# Nanobody substitutions at the interface with NrdH-redoxin

The target is NrdH-redoxin from a Chloroflexota bacterium.

Target sequence: MNNSDIKFYTATWCGYCQSLKAFMDRNEINYSSFDIDENPDKIDDLYKYQNGGRTIPMLVYSDDDHQVNPKPNDVLKKIQSLN

Starting nanobody, numbered sequentially like the target: QVQLQESGGGLVQAGGSLRLSCAASGNISGIHIMGWYRQAPGKERELVASIASSGKTYYADSVKGRFTISRDNAKNTVYLQMNSLKPEDTAVYYCAAFEFRFLSGPSRAAKITVYWGQGTQVTVSS

Predicted starting complex, target first:
């Protein structure tokens, strides 16, 4: 898998966020987590990337592209495109 | 809908203190974080402090040790105690409440909606 510096916007109470985390861990995808309860200032990042939306989970890739609530296959396709 | 009412702003000398209050009303069941942003002239609005329903707090580096956020759950009110005020703290302070909604269906993503107060001016003179 590509070792892109992926930023993962998440919260422990978000069920799909946890499912996406498990998928990424299982596939040895590296990421840095920003839990919005620990880092509420990161809610502003959601707003900026999403043009006013504030939905989690969100991934931000090394090329500054983002995905909101992505399917596992979309994550893999994006990582492959960065190679 | 959520309504936020701020109070406690004003003019104070450097080194002084102010206490801001923000009372939430309406359909507040989905509100899990409340706090304050501030916006100085010519600058972007920035998060100053927040408190989660769990009691967990956040402070911007610029206010740590000087500002304290607290919550009175019975009144659905948050307070920002602002001590050792500096002219750089001069701004309009906006109460914010963060509503968390879970999207239905298999995705179960979470959407965050922010409600804003009307703002209260804090002016710190040297």
């Amino acid at each position: 898998m590509n070792n892109s510096d992926i930023k993962f916007y998440t919260a422990t109470w978000c069920g799909y966020c946890q499912s996406l985390k498990a998928f990424m861990d299982r596939n040895e995808i590296n990421y840095s987590s920003f839990d919005i309860d620990e880092n509420p200032d990161k809610i502003d990042d959601l707003y900026k990337y999403q043009n006013g939306g504030r939905t989690i989970p969100m991934l931000v890739y090394s090329d500054d592209d983002h995905q909101v609530n992505p399917k596992p296959n979309d994550v893999l396709k994006k990582i492959q495109s960065l190679n | 809908q959520v309504q936020l009412q701020e109070s406690g702003g004003g003019l104070v000398q450097a080194g002084g203190s102010l206490r801001l209050s923000c009372a939430a009303s309406g359909n507040i069941s989905g509100i899990h974080i409340m706090g304050w942003y501030r916006q100085a002239p010519g600058k972007e609005r920035e998060l100053v402090a927040s408190i989660a329903s769990s009691g967990k707090t956040y402070y911007a580096d610029s206010v740590k040790g000087r500002f304290t956020i607290s919550r009175d759950n019975a009144k659905n009110t948050v307070y920002l105690q602002m001590n050792s005020l500096k002219p750089e703290d001069t701004a309009v302070y906006y109460c914010a409440a963060f509503e968390f909604r879970f999207l239905s269906g298999p995705s179960r993503a979470a959407k965050i909606t922010v409600y804003w107060g009307q703002g209260t001016q804090v002016t710190v003179s040297s």

All structures and binding changes described here are computational predictions, not measurements.

## CDR3 and the surface around target Trp13

The first candidate combines A109G and A110V in CDR3. In the starting binder, Ala109 lies against target Asn69, while Ala110 contacts target Trp13 and Ile56 and forms a backbone hydrogen bond with the latter. The predicted effect of the pair on binding is favorable, and this candidate becomes the reference, the best design so far and the basis for further substitutions.

Val110 keeps the alanine's contacts and adds target Cys14, whereas Gly109 only grazes the target. Binder Phe102, Leu103 and Arg108 gain contacts with target Tyr16, while binder Tyr37 loses target Asp44 and binder Ile112 loses target Ile36. Valine may fill a hydrophobic space and glycine may let the loop settle, but this comparison cannot separate their contributions.

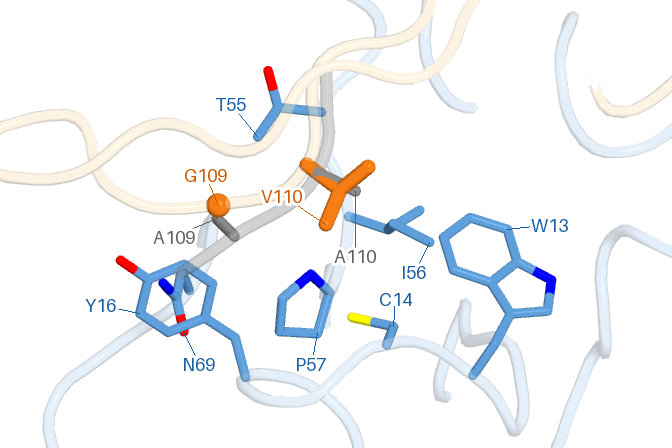
A109G and A110V near target Trp13, Cys14, Ile56 and Asn69, with old side chains in gray, new ones in orange and target residues in blue. Dashes in these pictures mark polar contacts in a single prediction; some don't hold up in repeat predictions, and the text doesn't count them.

F100Y adds a hydroxyl to a CDR3 ring that rests against target Trp13 and Ile36. Relative to the reference, the variant does essentially nothing to predicted binding and is not kept. Tyr100 retains both contacts and hydrogen-bonds to target Asp37, but binder residues 102 and 103 lose their interactions with target Tyr16. The gain and losses may offset one another.

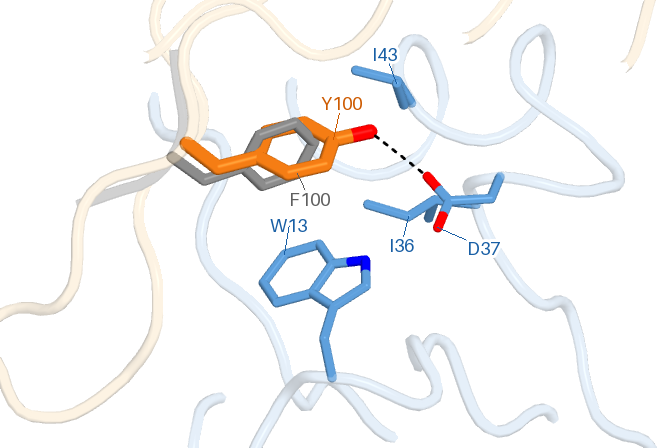
F100Y with target Trp13, Ile36, Asp37 and Ile43.

F102Y makes the same chemical change at Phe102, which contacts target Tyr16. This variant is predicted to bind more strongly and becomes the reference. Tyr102 keeps that contact, lies against target Trp13 and hydrogen-bonds to its backbone, although binder Ile112 loses its packing with target Arg54. The likely advantage is a hydroxyl that finds a backbone partner while the ring stays between aromatic neighbors.

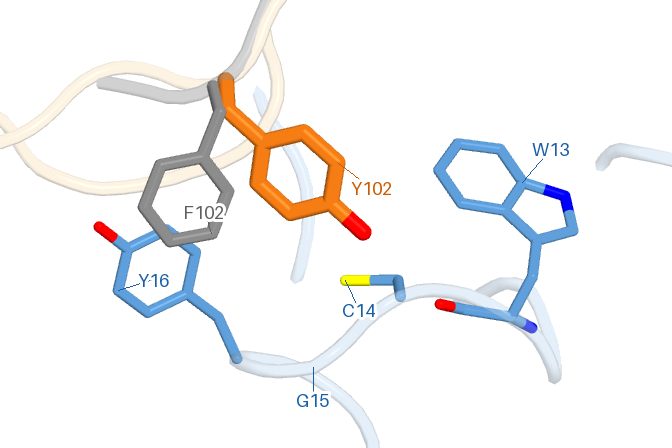
F102Y with target Trp13, Cys14, Gly15 and Tyr16.

## CDR1, CDR2 and target Asp37 to Pro40

K56L replaces a CDR2 lysine that forms a salt bridge with target Glu38. The computed effect on binding is neutral, so Lys56 stays. Leucine gives up the charge pairing but lies against target Asp37 and Glu38, and binder Ile112 regains target Arg54. The salt bridge appears replaceable, perhaps because competition from water limits its value.

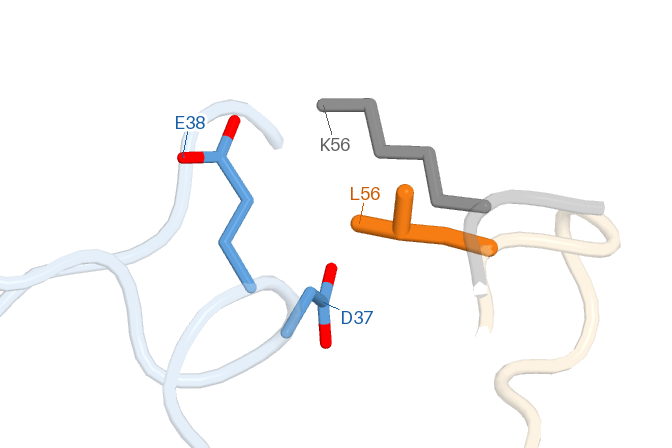
K56L with target Asp37 and Glu38.

The next candidate pairs S50T in CDR2 with L103Y in CDR3. Ser50 contacts target Pro40, and Leu103 makes a backbone hydrogen bond to target Tyr16. Together the substitutions leave predicted binding essentially unchanged, and neither is retained. Thr50 still meets Pro40, with no new partner for its extra methyl group, while Tyr103 loses the hydrogen bond and only brushes Tyr16.

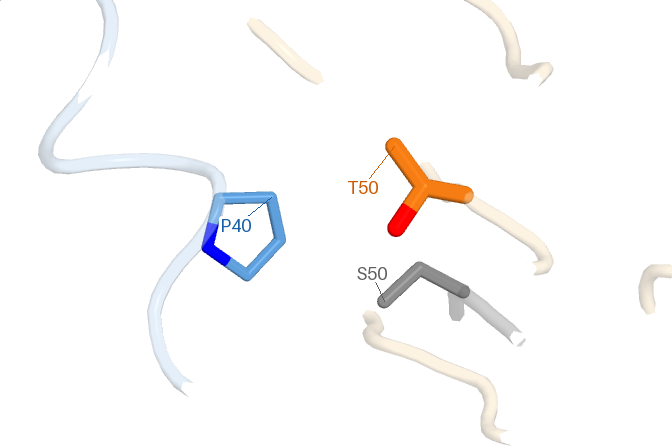
S50T with target Pro40.

I33M changes a CDR1 isoleucine that contacts target Ile36, Asp37 and Pro40. The variant is expected to bind more strongly, and Met33 enters the reference. Of those partners, methionine keeps only Pro40, and binder Ala52 also loses its contact with target Asp37. An unbranched, flexible side chain may fit more comfortably here, but the contacts alone do not explain the gain.

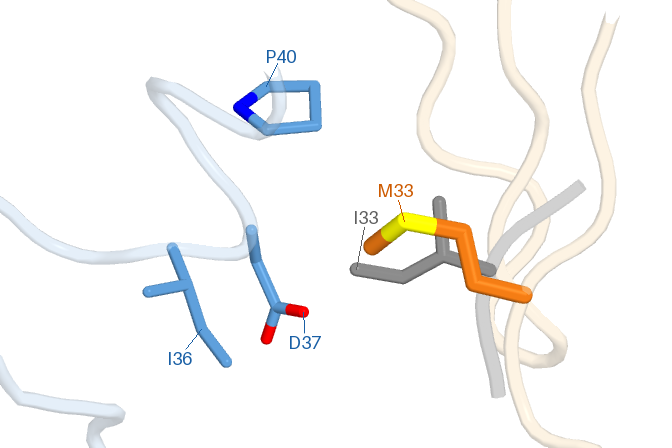
I33M with target Ile36, Asp37 and Pro40.

## The middle of CDR3

G105N introduces a polar side chain at Gly105, which has no consistent contact with the target. Its predicted effect on binding is negligible, and glycine is retained. Asn105 also finds no stable partner, suggesting that this part of the loop tolerates a side chain without benefiting from it.

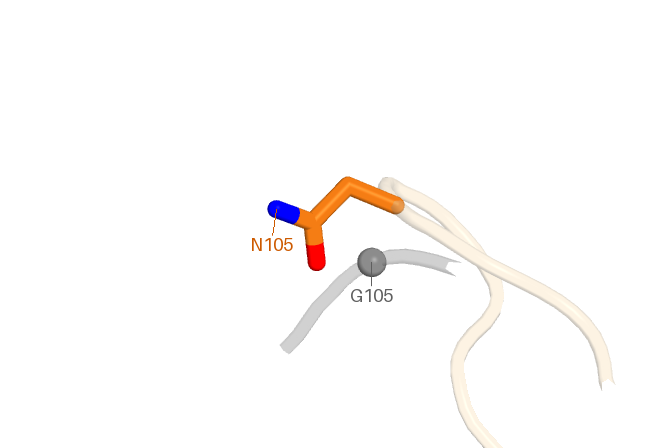
G105N, with no target residue close enough to be drawn.

L103Y now appears alone, again replacing the leucine whose backbone hydrogen-bonds to target Tyr16. It does essentially nothing to computed binding relative to the reference, which keeps Leu103. As before, the hydrogen bond disappears and the tyrosine makes only glancing contact. The bond therefore seems dispensable, and the larger ring finds little surface to cover.

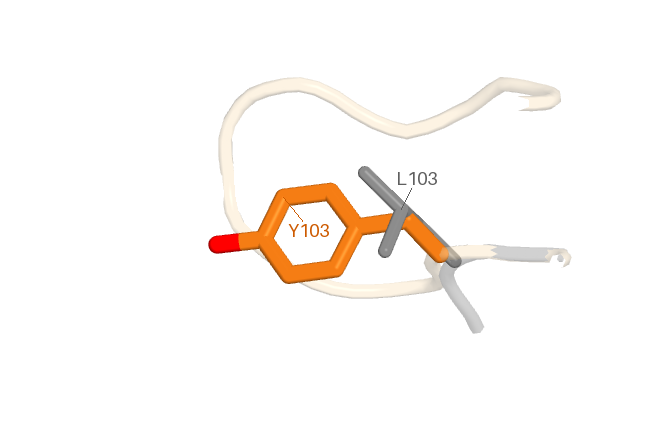
L103Y, with no target residue close enough to be drawn.

## CDR2 against the target helix

Y58F removes the hydroxyl from a CDR2 tyrosine that lies against Pro40 and Asp41 in a target helix. The variant is predicted to bind about as strongly as the reference and is set aside. Phe58 preserves both contacts, which suggests that the ring provides the interaction and the hydroxyl adds little.

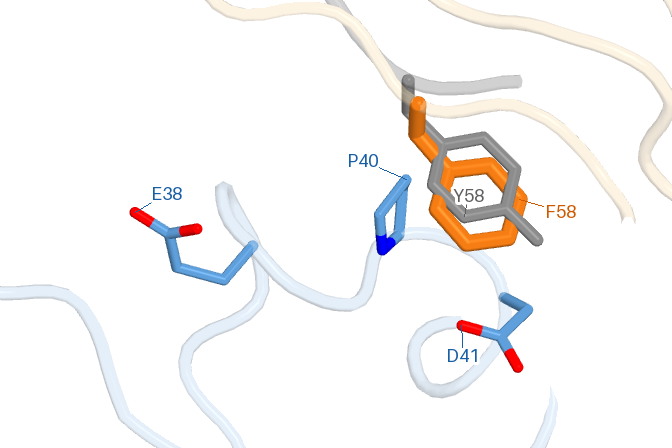
Y58F with target Glu38, Pro40 and Asp41.

## CDR3 along target Thr55 and Ile56

V110A restores the starting alanine in place of a valine that contacts target Trp13, Cys14 and Ile56. The predicted effect on binding is unfavorable, so Val110 stays. Alanine preserves the backbone hydrogen bond with Ile56 but no longer reaches Cys14, and a new contact between binder Met33 and target Asp37 does not compensate. Because Gly109 is unchanged, this comparison isolates a benefit of valine, probably from filling the space beside Cys14.

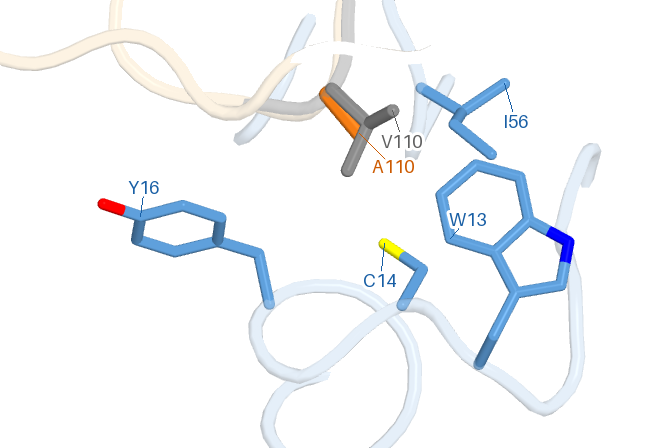
V110A with target Trp13, Cys14, Tyr16 and Ile56.

G109P places a rigid residue at Gly109, which lightly touches target Tyr16, Thr55, Ile56 and Asn69. Modelled binding stays about level with the reference, and glycine remains. Pro109 sits against Thr55 and Asn69, while binder Ser107 gains Tyr16 and binder Ile112 gains target Ile36. However, binder Tyr102 and Leu103 lose their interactions with Tyr16, and binder Arg108 loses its backbone hydrogen bond to Asn69. The loop seems to trade one set of contacts for a comparable one.

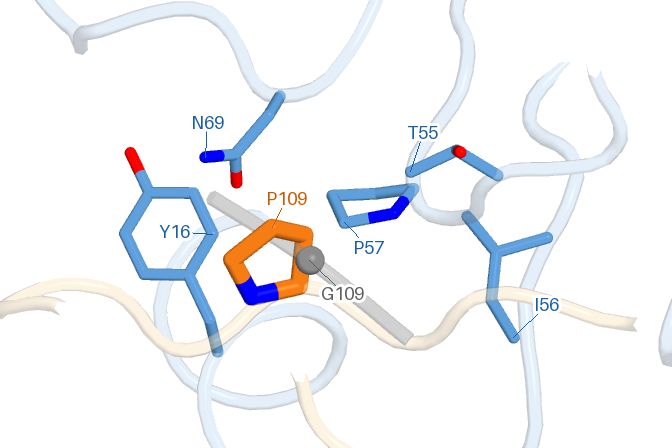
G109P with target Tyr16, Thr55, Ile56 and Asn69.

V110P moves the proline one position along, replacing the valine seated against target Trp13, Cys14 and Ile56. This variant is predicted to bind much less strongly and is discarded. Pro110 keeps those contacts and the backbone hydrogen bond with Ile56, and adds target Tyr16. Elsewhere, binder Ile112 replaces binder Phe100 against target Ile36, and the hydrogen bonds from binder Tyr102 and Leu103 to target Trp13 and Tyr16 disappear. Proline's constrained backbone may disturb the rest of CDR3 even though its own contacts look intact.

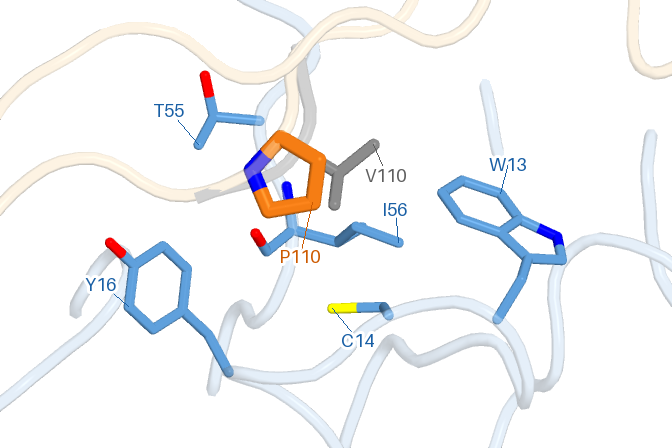
V110P with target Trp13, Cys14, Tyr16, Thr55 and Ile56.

## CDR2 near target Asp37

A52T enlarges a CDR2 alanine that has no persistent target contact in the reference. The computed effect on binding is favorable, and Thr52 is carried forward. Threonine only skims target Asp37, but binder Lys56 now also lies against that residue. A small polar side chain may suit this acidic edge or help position the lysine, although such light contact leaves the explanation uncertain.

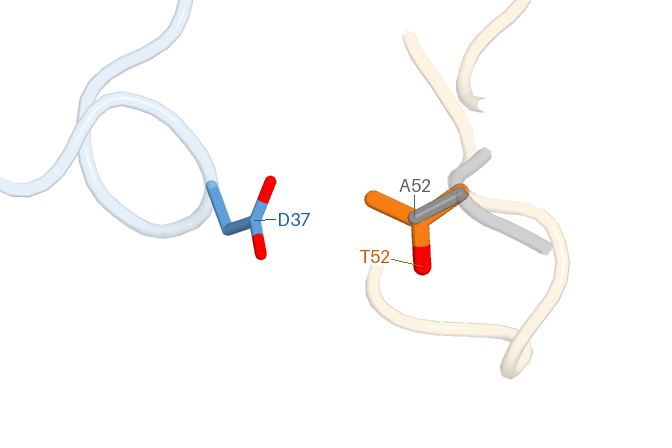
A52T with target Asp37.

## CDR3 contacts and the edge of CDR1

F100V and K111E are introduced together in CDR3. Phe100 contacts target Trp13 and Ile36, whereas Lys111 only grazes target Arg54 and Thr55. The pair makes essentially no difference to predicted binding and is not adopted. Val100 keeps Trp13 but loses Ile36, and Glu111 remains peripheral, forming no salt bridge with Arg54. Binder Thr52 settles against target Asp37, while binder Val110 loses its packing with target Ile56. Opposing effects could be hidden here, so neither substitution can be called neutral alone.

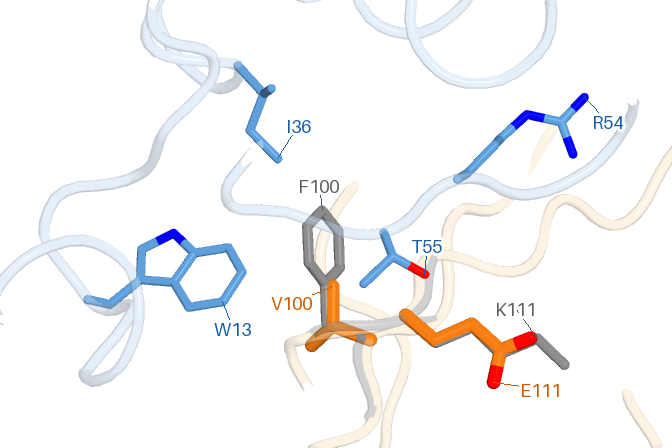
F100V and K111E with target Trp13, Ile36, Arg54 and Thr55.

G30N alters a CDR1 glycine with no lasting target contact. The variant is expected to bind about as strongly as the reference, which keeps Gly30. Asparagine likewise fails to engage the target, consistent with a position outside the interface.

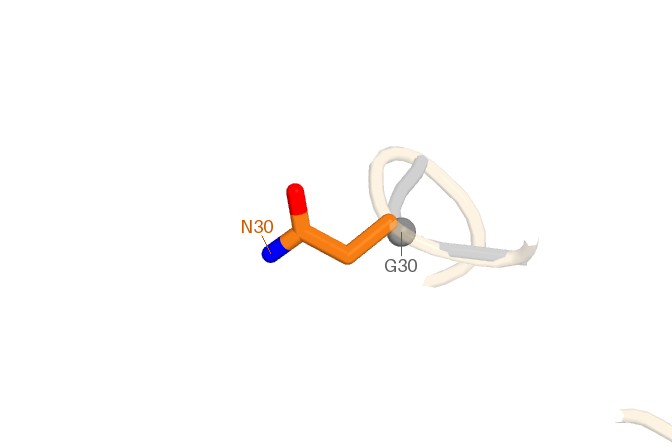
G30N, with no target residue close enough to be drawn.

## CDR3 near target Cys14 and Tyr16

R108S shortens an arginine that lies against target Tyr16 and makes a backbone hydrogen bond to target Asn69. The predicted effect on binding is null, and Arg108 stays. Serine retains both interactions and adds a further hydrogen bond to Asn69. Arginine's length and charge appear unnecessary, or else the new bond makes up for their loss.

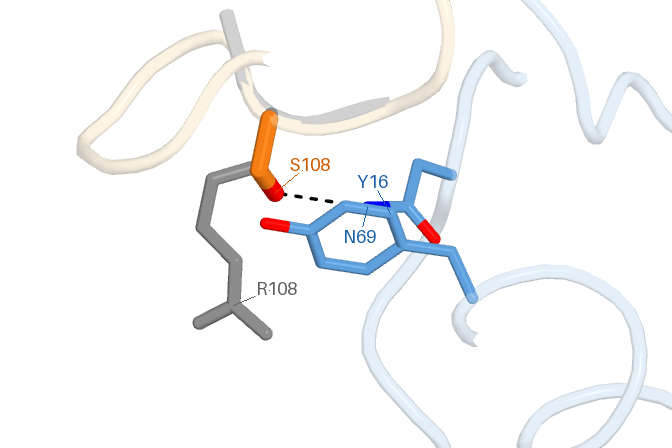
R108S with target Tyr16 and Asn69.

V110F substitutes an aromatic ring for the valine that meets target Trp13, Cys14 and Ile56. It reduces predicted binding relative to the reference and is dropped. Phe110 keeps Trp13, Cys14 and the backbone hydrogen bond, but loses the packing against Ile56. Binder Tyr102 also switches its hydrogen bond from the backbone of Trp13 to target Tyr16. The ring is probably too bulky to sit as valine does.

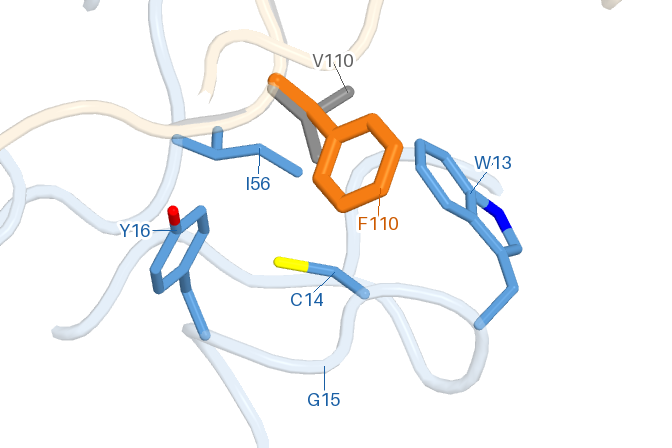
V110F with target Trp13, Cys14, Gly15, Tyr16 and Ile56.

V110Y places tyrosine at the same site, where valine contacts target Trp13, Cys14 and Ile56. The variant is predicted to bind less strongly, and Val110 is retained. Tyr110 additionally reaches target Tyr16 and preserves the backbone hydrogen bond, but it too loses the packing against Ile56, and binder Tyr102 changes partners in the same way. The shared pattern points to ring size as the likely difficulty.

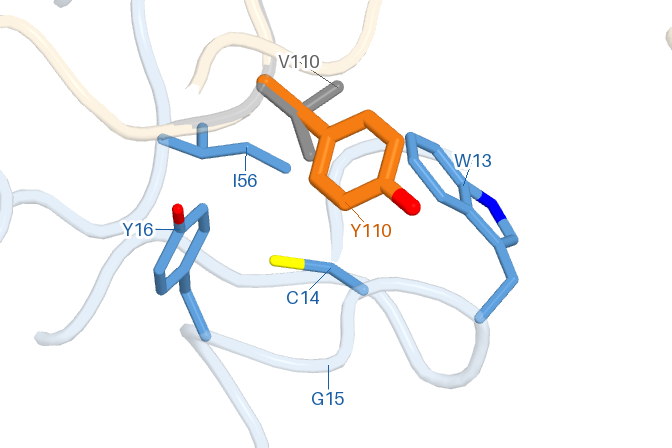
V110Y with target Trp13, Cys14, Gly15, Tyr16 and Ile56.

## The overall interface

The best design carries I33M, A52T, F102Y, A109G and A110V. It is predicted to bind far better than the starting nanobody, and its interface is modelled with confidence.

Final sequence: QVQLQESGGGLVQAGGSLRLSCAASGNISGIHMMGWYRQAPGKERELVASITSSGKTYYADSVKGRFTISRDNAKNTVYLQMNSLKPEDTAVYYCAAFEFRYLSGPSRGVKITVYWGQGTQVTVSS

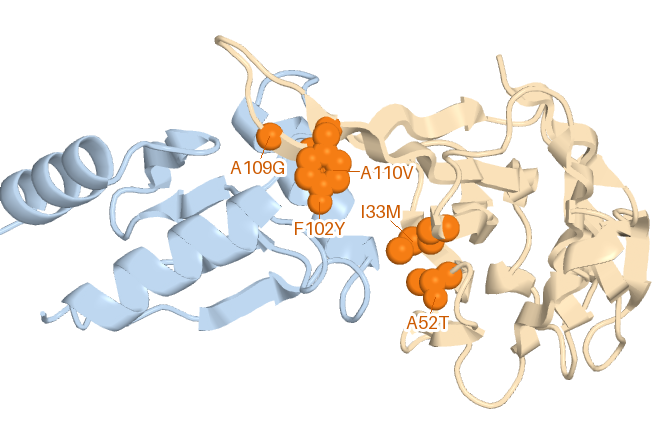
The final complex, with the target in pale blue, the binder in pale orange and side chains that differ from the start as orange spheres.

The predictions favor a binder whose CDR3 fits closely around target Trp13, Cys14, Tyr16 and Ile56. Binder position 110 needs a compact, branched hydrophobic side chain, with valine the best of those tried. At 102, tyrosine is preferred to phenylalanine, apparently because it can hydrogen-bond to the backbone of target Trp13. Binder Val110 and Ile112 make backbone hydrogen bonds with target Ile56 and Arg54, and binder Phe98 and Phe100 cover target Ile43, Ile36 and Trp13.

Around target Asp37 to Asp41, the predictions favor methionine at binder position 33 and threonine at 52, with either tyrosine or phenylalanine at 58 against target Pro40. The single substitutions tried at binder positions 30, 56, 100, 103, 105, 108 and 109 offer no clear gain, even when they add a hydrogen bond. The changes to avoid are at binder position 110: alanine appears too small, aromatic rings appear too large, and proline carries the heaviest predicted cost.